A binder to this site on ecotin from Prochlorococcus faces a mixed chemical problem. The surface combines short stretches of strand with glycine-rich loops, and sets charged side chains beside nonpolar ones and exposed backbone, so covering it means displacing water from groups with very different needs.

Target sequence: MQASIQNRIFFGLVVLWSTTVLEPLRAIPRMDLNDYPQPIAGHQRWVIQLPGLLAKSSDPGLSTNAVDWRVQLIVGRTIQLVCNQYHLAGQGLRMERFQGAEQRMLYSVAGAVKVMSTRMVCPPDEPKRESFLVLGSKPYLVPYNASFPIVVDVPDGLEVRWRLWKAEITQREAIKL

Starting antibody Fv: VH: QVQLQESGPGLVKPSETLSLTCTVSGFSSSLYFDHWVRQAPGKGLEWLGVISSKGLWNYNTPFTSRLTISVDTSKNQFSLKLSSVTAADTAVYYCARSDGDGNVHWGQGTLVTVSS VL: EIVLTQSPDFQSVTPKEKVTITCRASQSAYAALHWYQQKPDQSPKLLIKHVSTLASGIPSRFSGSGSGTDFTLTINSLEAEDAATYYCQQGWDLPETFGQGTKLEIK

Modelled complex:
Amino acid sequence: MQASIQNRIFFGLVVLWSTTVLEPLRAIPRMDLNDYPQPIAGHQRWVIQLPGLLAKSSDPGLSTNAVDWRVQLIVGRTIQLVCNQYHLAGQGLRMERFQGAEQRMLYSVAGAVKVMSTRMVCPPDEPKRESFLVLGSKPYLVPYNASFPIVVDVPDGLEVRWRLWKAEITQREAIKL
Amino acid sequence: QVQLQESGPGLVKPSETLSLTCTVSGFSSSLYFDHWVRQAPGKGLEWLGVISSKGLWNYNTPFTSRLTISVDTSKNQFSLKLSSVTAADTAVYYCARSDGDGNVHWGQGTLVTVSS
Amino acid sequence: EIVLTQSPDFQSVTPKEKVTITCRASQSAYAALHWYQQKPDQSPKLLIKHVSTLASGIPSRFSGSGSGTDFTLTINSLEAEDAATYYCQQGWDLPETFGQGTKLEIK
Repeated sequence: MQASIQNRIFFGLVVLWSTTVLEPLRAIPRMDLNDYPQPIAGHQRWVIQLPGLLAKSSDPGLSTNAVDWRVQLIVGRTIQLVCNQYHLAGQGLRMERFQGAEQRMLYSVAGAVKVMSTRMVCPPDEPKRESFLVLGSKPYLVPYNASFPIVVDVPDGLEVRWRLWKAEITQREAIKL
Repeated sequence: QVQLQESGPGLVKPSETLSLTCTVSGFSSSLYFDHWVRQAPGKGLEWLGVISSKGLWNYNTPFTSRLTISVDTSKNQFSLKLSSVTAADTAVYYCARSDGDGNVHWGQGTLVTVSS
Repeated sequence: EIVLTQSPDFQSVTPKEKVTITCRASQSAYAALHWYQQKPDQSPKLLIKHVSTLASGIPSRFSGSGSGTDFTLTINSLEAEDAATYYCQQGWDLPETFGQGTKLEIK
């Protein structure tokens, strides 16, 4: 019987029955940026899309509740350096509010950002190294909200990076004096 | 009205130190960048260096060993010292202050002649 | 170091005409490219900041454009008072640098 041979060759018929239940493709939430004002001249818009379905942390000591998480916004620039200490000088990140922005936030770095150093004289033949200079002296932290994109406008040529901060579950008692 | 004014000697002997002060008035921002720029007679503009309101600085490469820029925020002044001058350092010297929004204000310039 | 090369070095122009000055950078200056005007015996005056943003008090006949390594200053209807030397300047990398200048004269 040719059908029995087709059934064995088509062992994927059982697999096809399993494949008839196609899971919906997991769509990245569409970014709706139409309501955001345009970046000012000389600025580039960067977008961070946070995961909406976040897997549990592999570290059981960290909270899985998004209210205990923060997103660090990192603005910076890669430079070639030798032996000096280099810094970015400029205005730091700030939050911008605009009409129709119920829970949507726009962040920006306004104005010029300049590379500054402590000294320029280095030993001869000292090799160059790449370093990512970060703007600002303190971490810029925002709430974790995966329902909306994080939009960051910075001077063209700068980069926007991000990472998560997650609180520990355990609270420890301070020493009473 | 933001105004910048250079002051200092207009004549400096070779091998000595050129010293200029820029006095700023009418400026209210806490973040700014103070520049020195020079222009030899009949030549283009040459950037010498910058110091930020936080005291961080950078100098153009040929001047690294001879140039010192300093800022006195309490007097709203910044200064230039260029050591071991030669006739090649004869120029109009400009001070300038830029803010964080890209605006720049210039002094009127002062001619410094290096001559015996 | 980012070298800025302007073109032309010199131009004699008729009033009311359109003037275009170019500035080419040896490597990207991104948006940190600015234009200055300098009249004889005067300090430089900022015309255009960040490629295309007109500085305060500058007439709308001046405009800037470009990106990366190629930038343009345009004067759309030249007036006699526009006779000056024009410089591009970059503030992206240290040292900050100026172009060699473009002198405009009125016929």

The prefixes H: and L: mark the binder's heavy and light chains, target residues have no prefix, and numbering is sequential along each chain. All structures and binding outcomes are computed, and none is measured. Each round alters the best design so far, called the reference, and is compared with it.

In round 1, the model says that H:Trp57→Val + L:Tyr30→Gln weakens the interface. In the reference, H:Trp57 of CDR-H2 forms a main-chain hydrogen bond with Ser117 and lies against Thr118 and Arg119, while L:Tyr30 of CDR-L1 covers Asp156 and Gly157. Both changes remove aromatic surface, but the variant cannot be placed reliably and neither can be singled out.

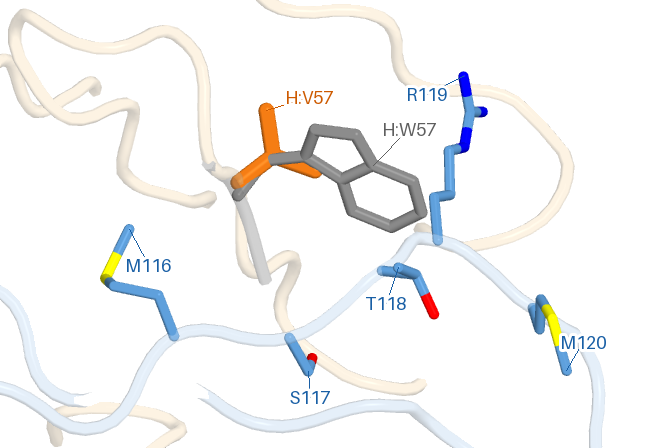
H:Trp57→Val beside target residues Met116 to Met120, with the old side chain gray, the new one orange and the target blue. The close-ups each come from a single predicted structure, whose polar contacts are dashed; a bond that most other predictions lack is treated as absent in the text.

In round 2, H:Trp57→Asn + L:Leu94→Trp is predicted to be very harmful to binding. L:Leu94, in CDR-L3, rests on Val115. An indole may crowd that strand, and asparagine offers little nonpolar surface to Thr118 and Arg119, though there is no dependable structure to support either reading.

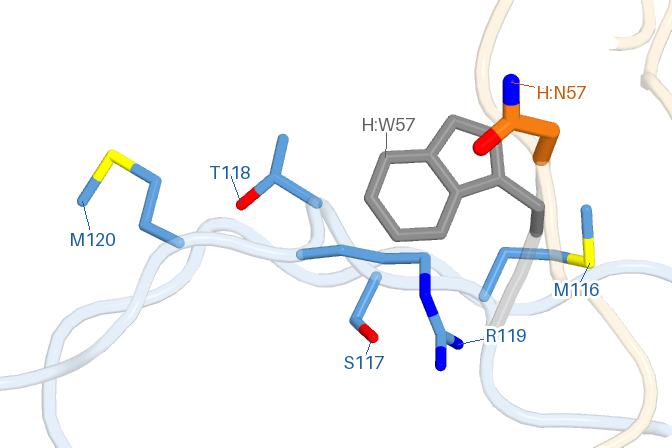
H:Trp57→Asn near target Ser117, Thr118 and Arg119.

What L:Ala31→Lys + L:Trp92→Asp produces in round 3 is much weaker predicted binding. L:Ala31 of CDR-L1 sits against Gly42. L:Trp92 of CDR-L3 covers Arg77, Gly157 and Leu158, and its backbone hydrogen-bonds to Arg77. The new contacts are uncertain, but aspartate probably cannot replace the ring's coverage, and lysine may be too long for alanine's place.

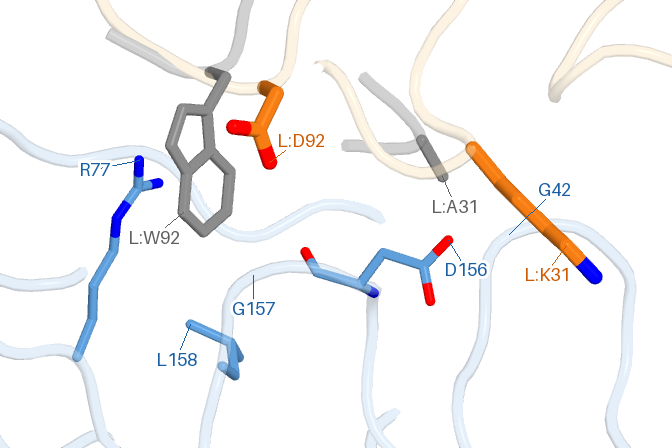
L:Ala31→Lys + L:Trp92→Asp with target Gly42, Arg77 and Asp156 to Leu158.

For round 4, the model finds that H:Trp57→Asp + L:Trp92→Gln greatly weakens the interface. The tryptophans facing Thr118 and Leu158 both give way to smaller polar residues, and no credible complex results. Their hydrogen bonds use backbone atoms that the replacements also have, so lost packing or the cost of burying polar groups seems the likelier cause.

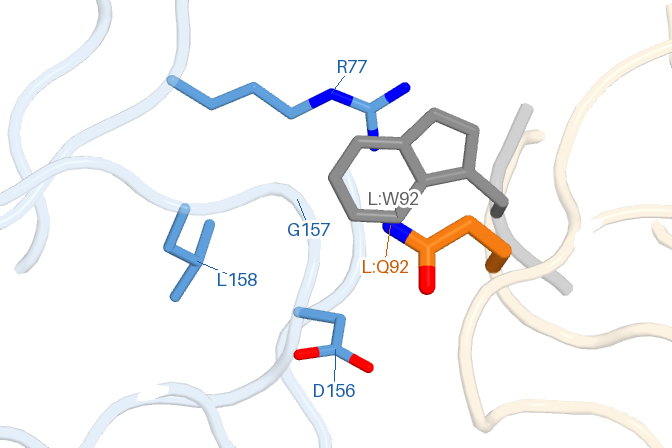
L:Trp92→Gln among target Arg77, Asp156, Gly157 and Leu158.

For predicted binding, H:Val50→Ile + H:Asn58→Met in round 5 is essentially inconsequential. Within CDR-H2, isoleucine keeps valine's contact with Met116 and also reaches Lys114, while methionine trades asparagine's hydrogen bond to Ser117 for packing against Arg119. Elsewhere, the L:Gly91 backbone gains a hydrogen bond to Lys114, and L:Leu94 leaves Val115. Gains and losses may cancel, and the starting design remains the reference.

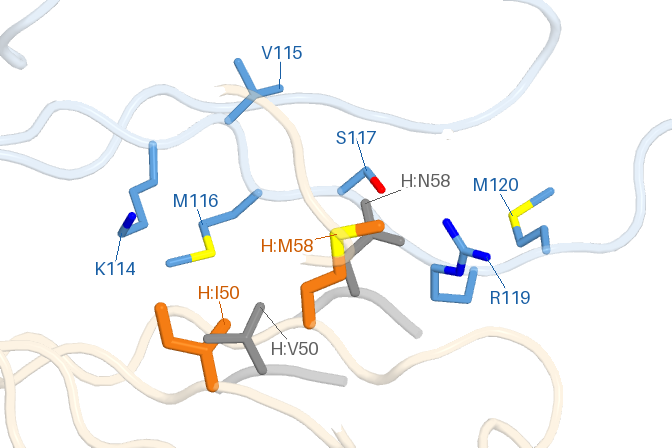
H:Val50→Ile + H:Asn58→Met along target Lys114 to Ser117 and Arg119.

In round 6, L:Tyr30→Val produces much weaker computed binding. As a lone change, it shows that this position matters. The variant's placement is unresolved, but a short, branched side chain presumably cannot span Asp156 and Gly157 as tyrosine does. Glycine leaves its backbone open, which suits a flat ring.

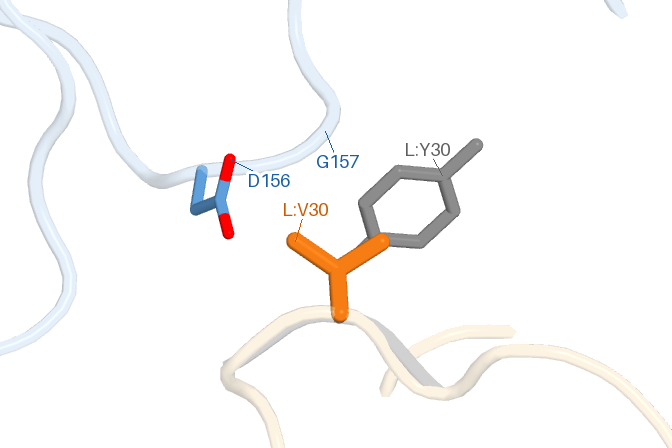
L:Tyr30→Val overlaid on the reference pose, next to target Asp156 and Gly157.

According to the model, H:Leu56→Trp + L:Trp92→Tyr sharply weakens the interface in round 7. H:Leu56 of CDR-H2 fits against His87 and Met116, where tryptophan may be too large. Tyrosine keeps L:92 aromatic but may cover less of Arg77 and Leu158. With the changes paired and no trustworthy pose, either could be responsible.

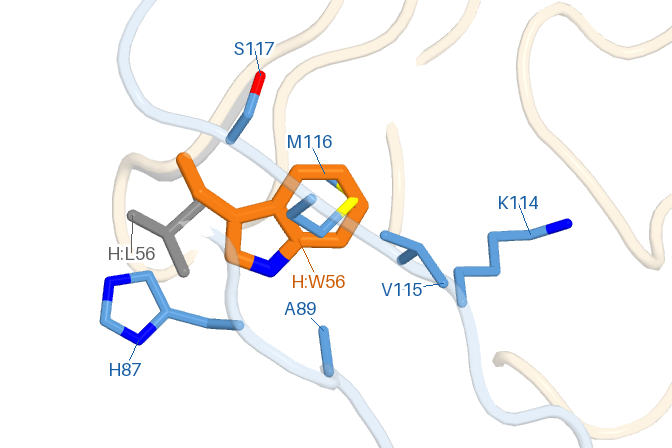
H:Leu56→Trp overlaid on the reference pose, near target His87, Ala89 and Met116.

In round 8, H:Trp57→Thr is predicted to benefit binding, and the variant becomes the reference. Threonine only grazes Met116 and Ser117, without tryptophan's packing or a steady main-chain hydrogen bond, while H:Phe33 of CDR-H1 gains contact with Met116. The local contacts do not explain the gain, although a smaller residue might let the heavy chain settle differently. Valine, asparagine and aspartate appear here only alongside other changes, so their own effects remain unknown.

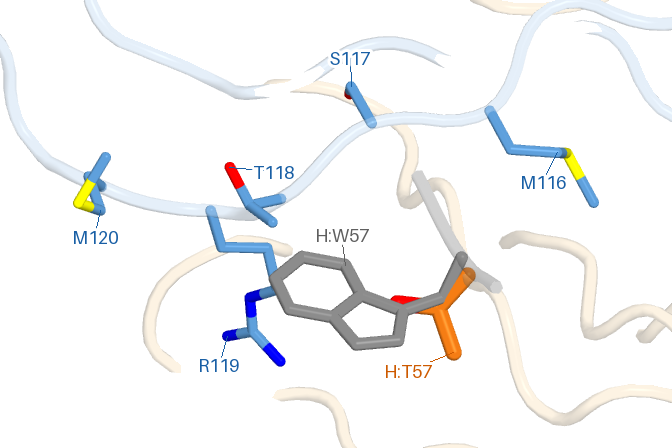
H:Trp57→Thr alongside target Met116 to Met120.

What H:Ile51→Tyr + L:Ala31→Asn yields in round 9 is far weaker modelled binding. H:Ile51 has no lasting contact with the target, so tyrosine might act indirectly by distorting CDR-H2. Asparagine adds bulk and polarity where L:Ala31 meets Gly42. The complex is too uncertain to distinguish these explanations.

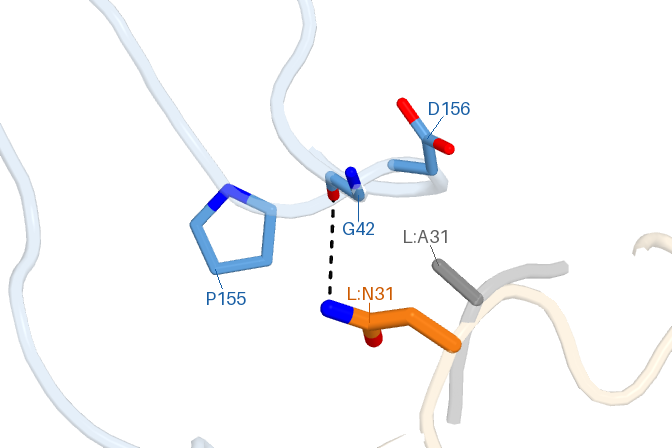
L:Ala31→Asn near target Gly42, Pro155 and Asp156.

In round 10, the model says that L:Thr53→Val + L:Leu94→Met greatly strengthens the interface, and both changes join H:Thr57 in the reference. Position L:53, in CDR-L2, only brushes Ala41 before and after. At L:94, leucine's contact with Val115 gives way to methionine's with Lys114. A flexible thioether could lie well along the hydrocarbon part of that lysine, but the gain can be assigned only to the pair.

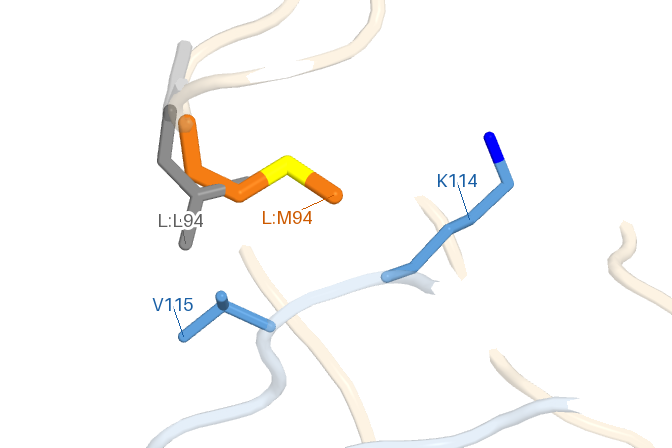
L:Leu94→Met beside target Lys114 and Val115.

For binding, H:Phe33→Asp in round 11 is expected to be severely harmful. The phenyl ring touches Ala89, Lys114 and Met116, bridging strands of the target, and the variant has no well-defined pose. Although aspartate could in principle pair with the lysine, it probably leaves a nonpolar patch uncovered and is costly to strip of water.

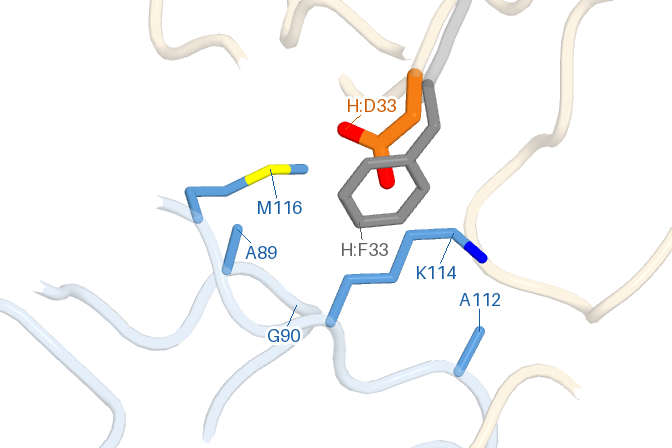
H:Phe33→Asp overlaid on the reference pose, with target Ala89, Lys114 and Met116.

Round 12, H:Thr57→Phe + H:Ser98→Trp, produces much weaker predicted binding. In the current reference H:Thr57 does make the main-chain hydrogen bond with Ser117, and phenylalanine keeps it while adding contact with Thr118 and Arg119. In CDR-H3, serine's faint contact with Lys114 is replaced by a tryptophan with no stable target partner. H:Phe33 and H:Asn58 both lose Met116, suggesting that bulk at one or both changed positions disturbs the neighbouring fit.

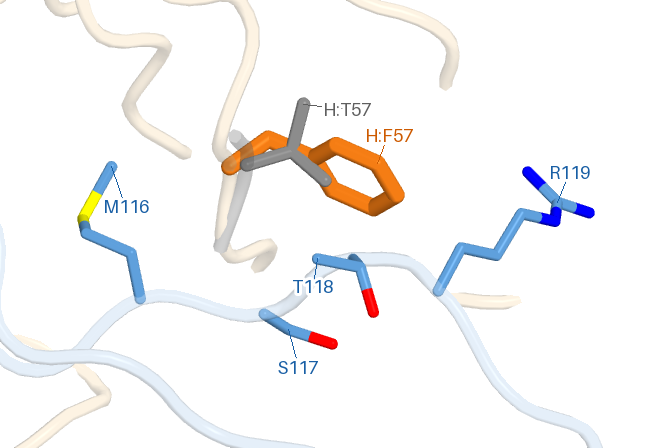
H:Thr57→Phe with target Met116 to Arg119.

The model indicates in round 13 that L:Glu96→Tyr weakens the interface greatly. This CDR-L3 glutamate forms a salt bridge with Lys114, whose side chain also has H:Phe33 and L:Met94 nearby. No reliable arrangement emerges for the variant, but a large neutral ring would plausibly leave a partly enclosed charge uncompensated.

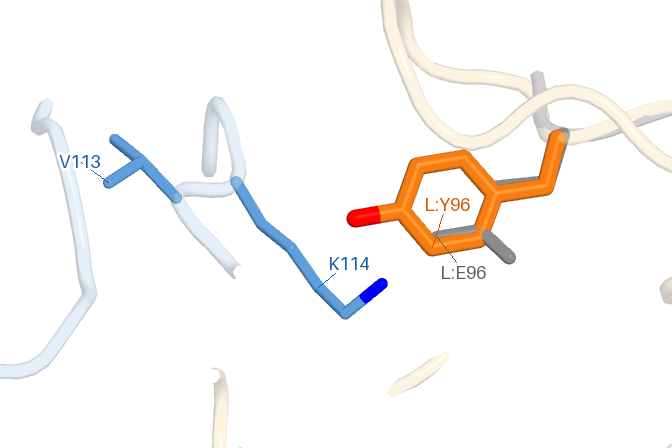
L:Glu96→Tyr overlaid on the reference pose, by target Val113 and Lys114.

In round 14, H:Asn58→Asp + L:Ala31→Val is very damaging to computed binding. In the reference, H:Asn58 now hydrogen-bonds to the Val115 backbone and leans on Met116. Aspartate has a similar shape but lacks the amide donor, and valine may crowd Gly42. Both are inferences, since the variant's contacts cannot be established.

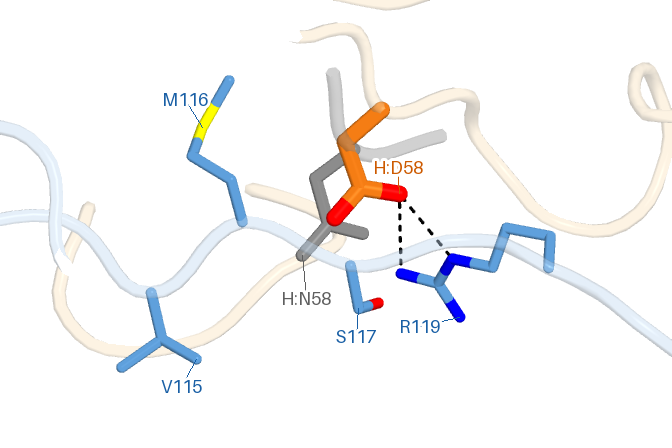
H:Asn58→Asp near target Val115, Met116, Ser117 and Arg119.

What L:Met94→Gln produces in round 15 is far weaker predicted binding. Methionine lies against Lys114, whereas glutamine makes no consistent target contact, and the binder shifts position. The two side chains are similar in length, which suggests that nonpolar character matters here as well as reach.

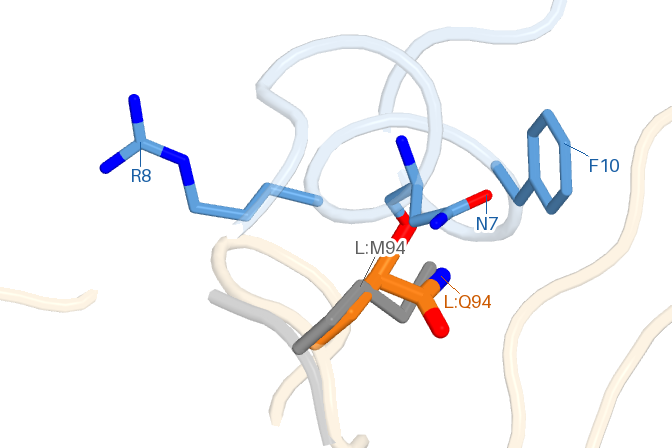
L:Met94→Gln, with the reference binder laid onto the variant's pose and target Asn7, Arg8 and Phe10 drawn.

The best design overall carries H:Trp57→Thr + L:Thr53→Val + L:Leu94→Met. Its predicted binding is far better than that of the starting design, and its interface is modelled with confidence.

Final sequence: VH: QVQLQESGPGLVKPSETLSLTCTVSGFSSSLYFDHWVRQAPGKGLEWLGVISSKGLTNYNTPFTSRLTISVDTSKNQFSLKLSSVTAADTAVYYCARSDGDGNVHWGQGTLVTVSS VL: EIVLTQSPDFQSVTPKEKVTITCRASQSAYAALHWYQQKPDQSPKLLIKHVSVLASGIPSRFSGSGSGTDFTLTINSLEAEDAATYYCQQGWDMPETFGQGTKLEIK

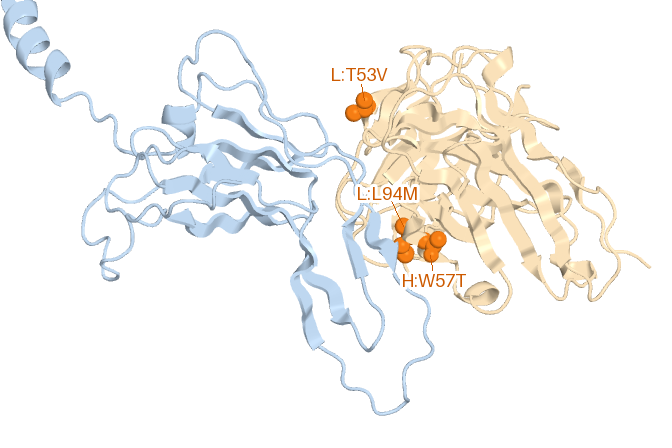
The whole final complex, with the target pale blue, the binder pale orange and the side chains that differ from the start as orange spheres.

The predictions favor a binder organized around the target strand from Lys114 to Ser117. Lys114 is best served by a carboxylate at L:96, with an aromatic ring at H:33 and a flexible nonpolar residue at L:94 close by. Met116 is covered by H:Phe33, H:Val50, H:Leu56 and H:Asn58, although isoleucine at H:50 with methionine at H:58 is tolerated in the starting design. The target backbone finds hydrogen-bond partners in H:Thr57, H:Asn58 and H:Gly100, and threonine is preferred to tryptophan at H:57. Further along, H:Tyr59 and the framework residues H:Thr64 and H:Leu67 engage Arg119, contacts whose importance is untested.

On the light-chain side, the predictions favor tyrosine at L:30 over Asp156 and Gly157. Less directly, because the evidence comes from paired changes, they favor a small residue at L:31 and tryptophan at L:92, next to the salt bridge between L:Asp93 and Arg77. They argue against charge at H:33, a polar amide at L:94, a short side chain at L:30 and loss of the L:96 charge, and they suggest caution in adding large rings to CDR-H2 or CDR-H3.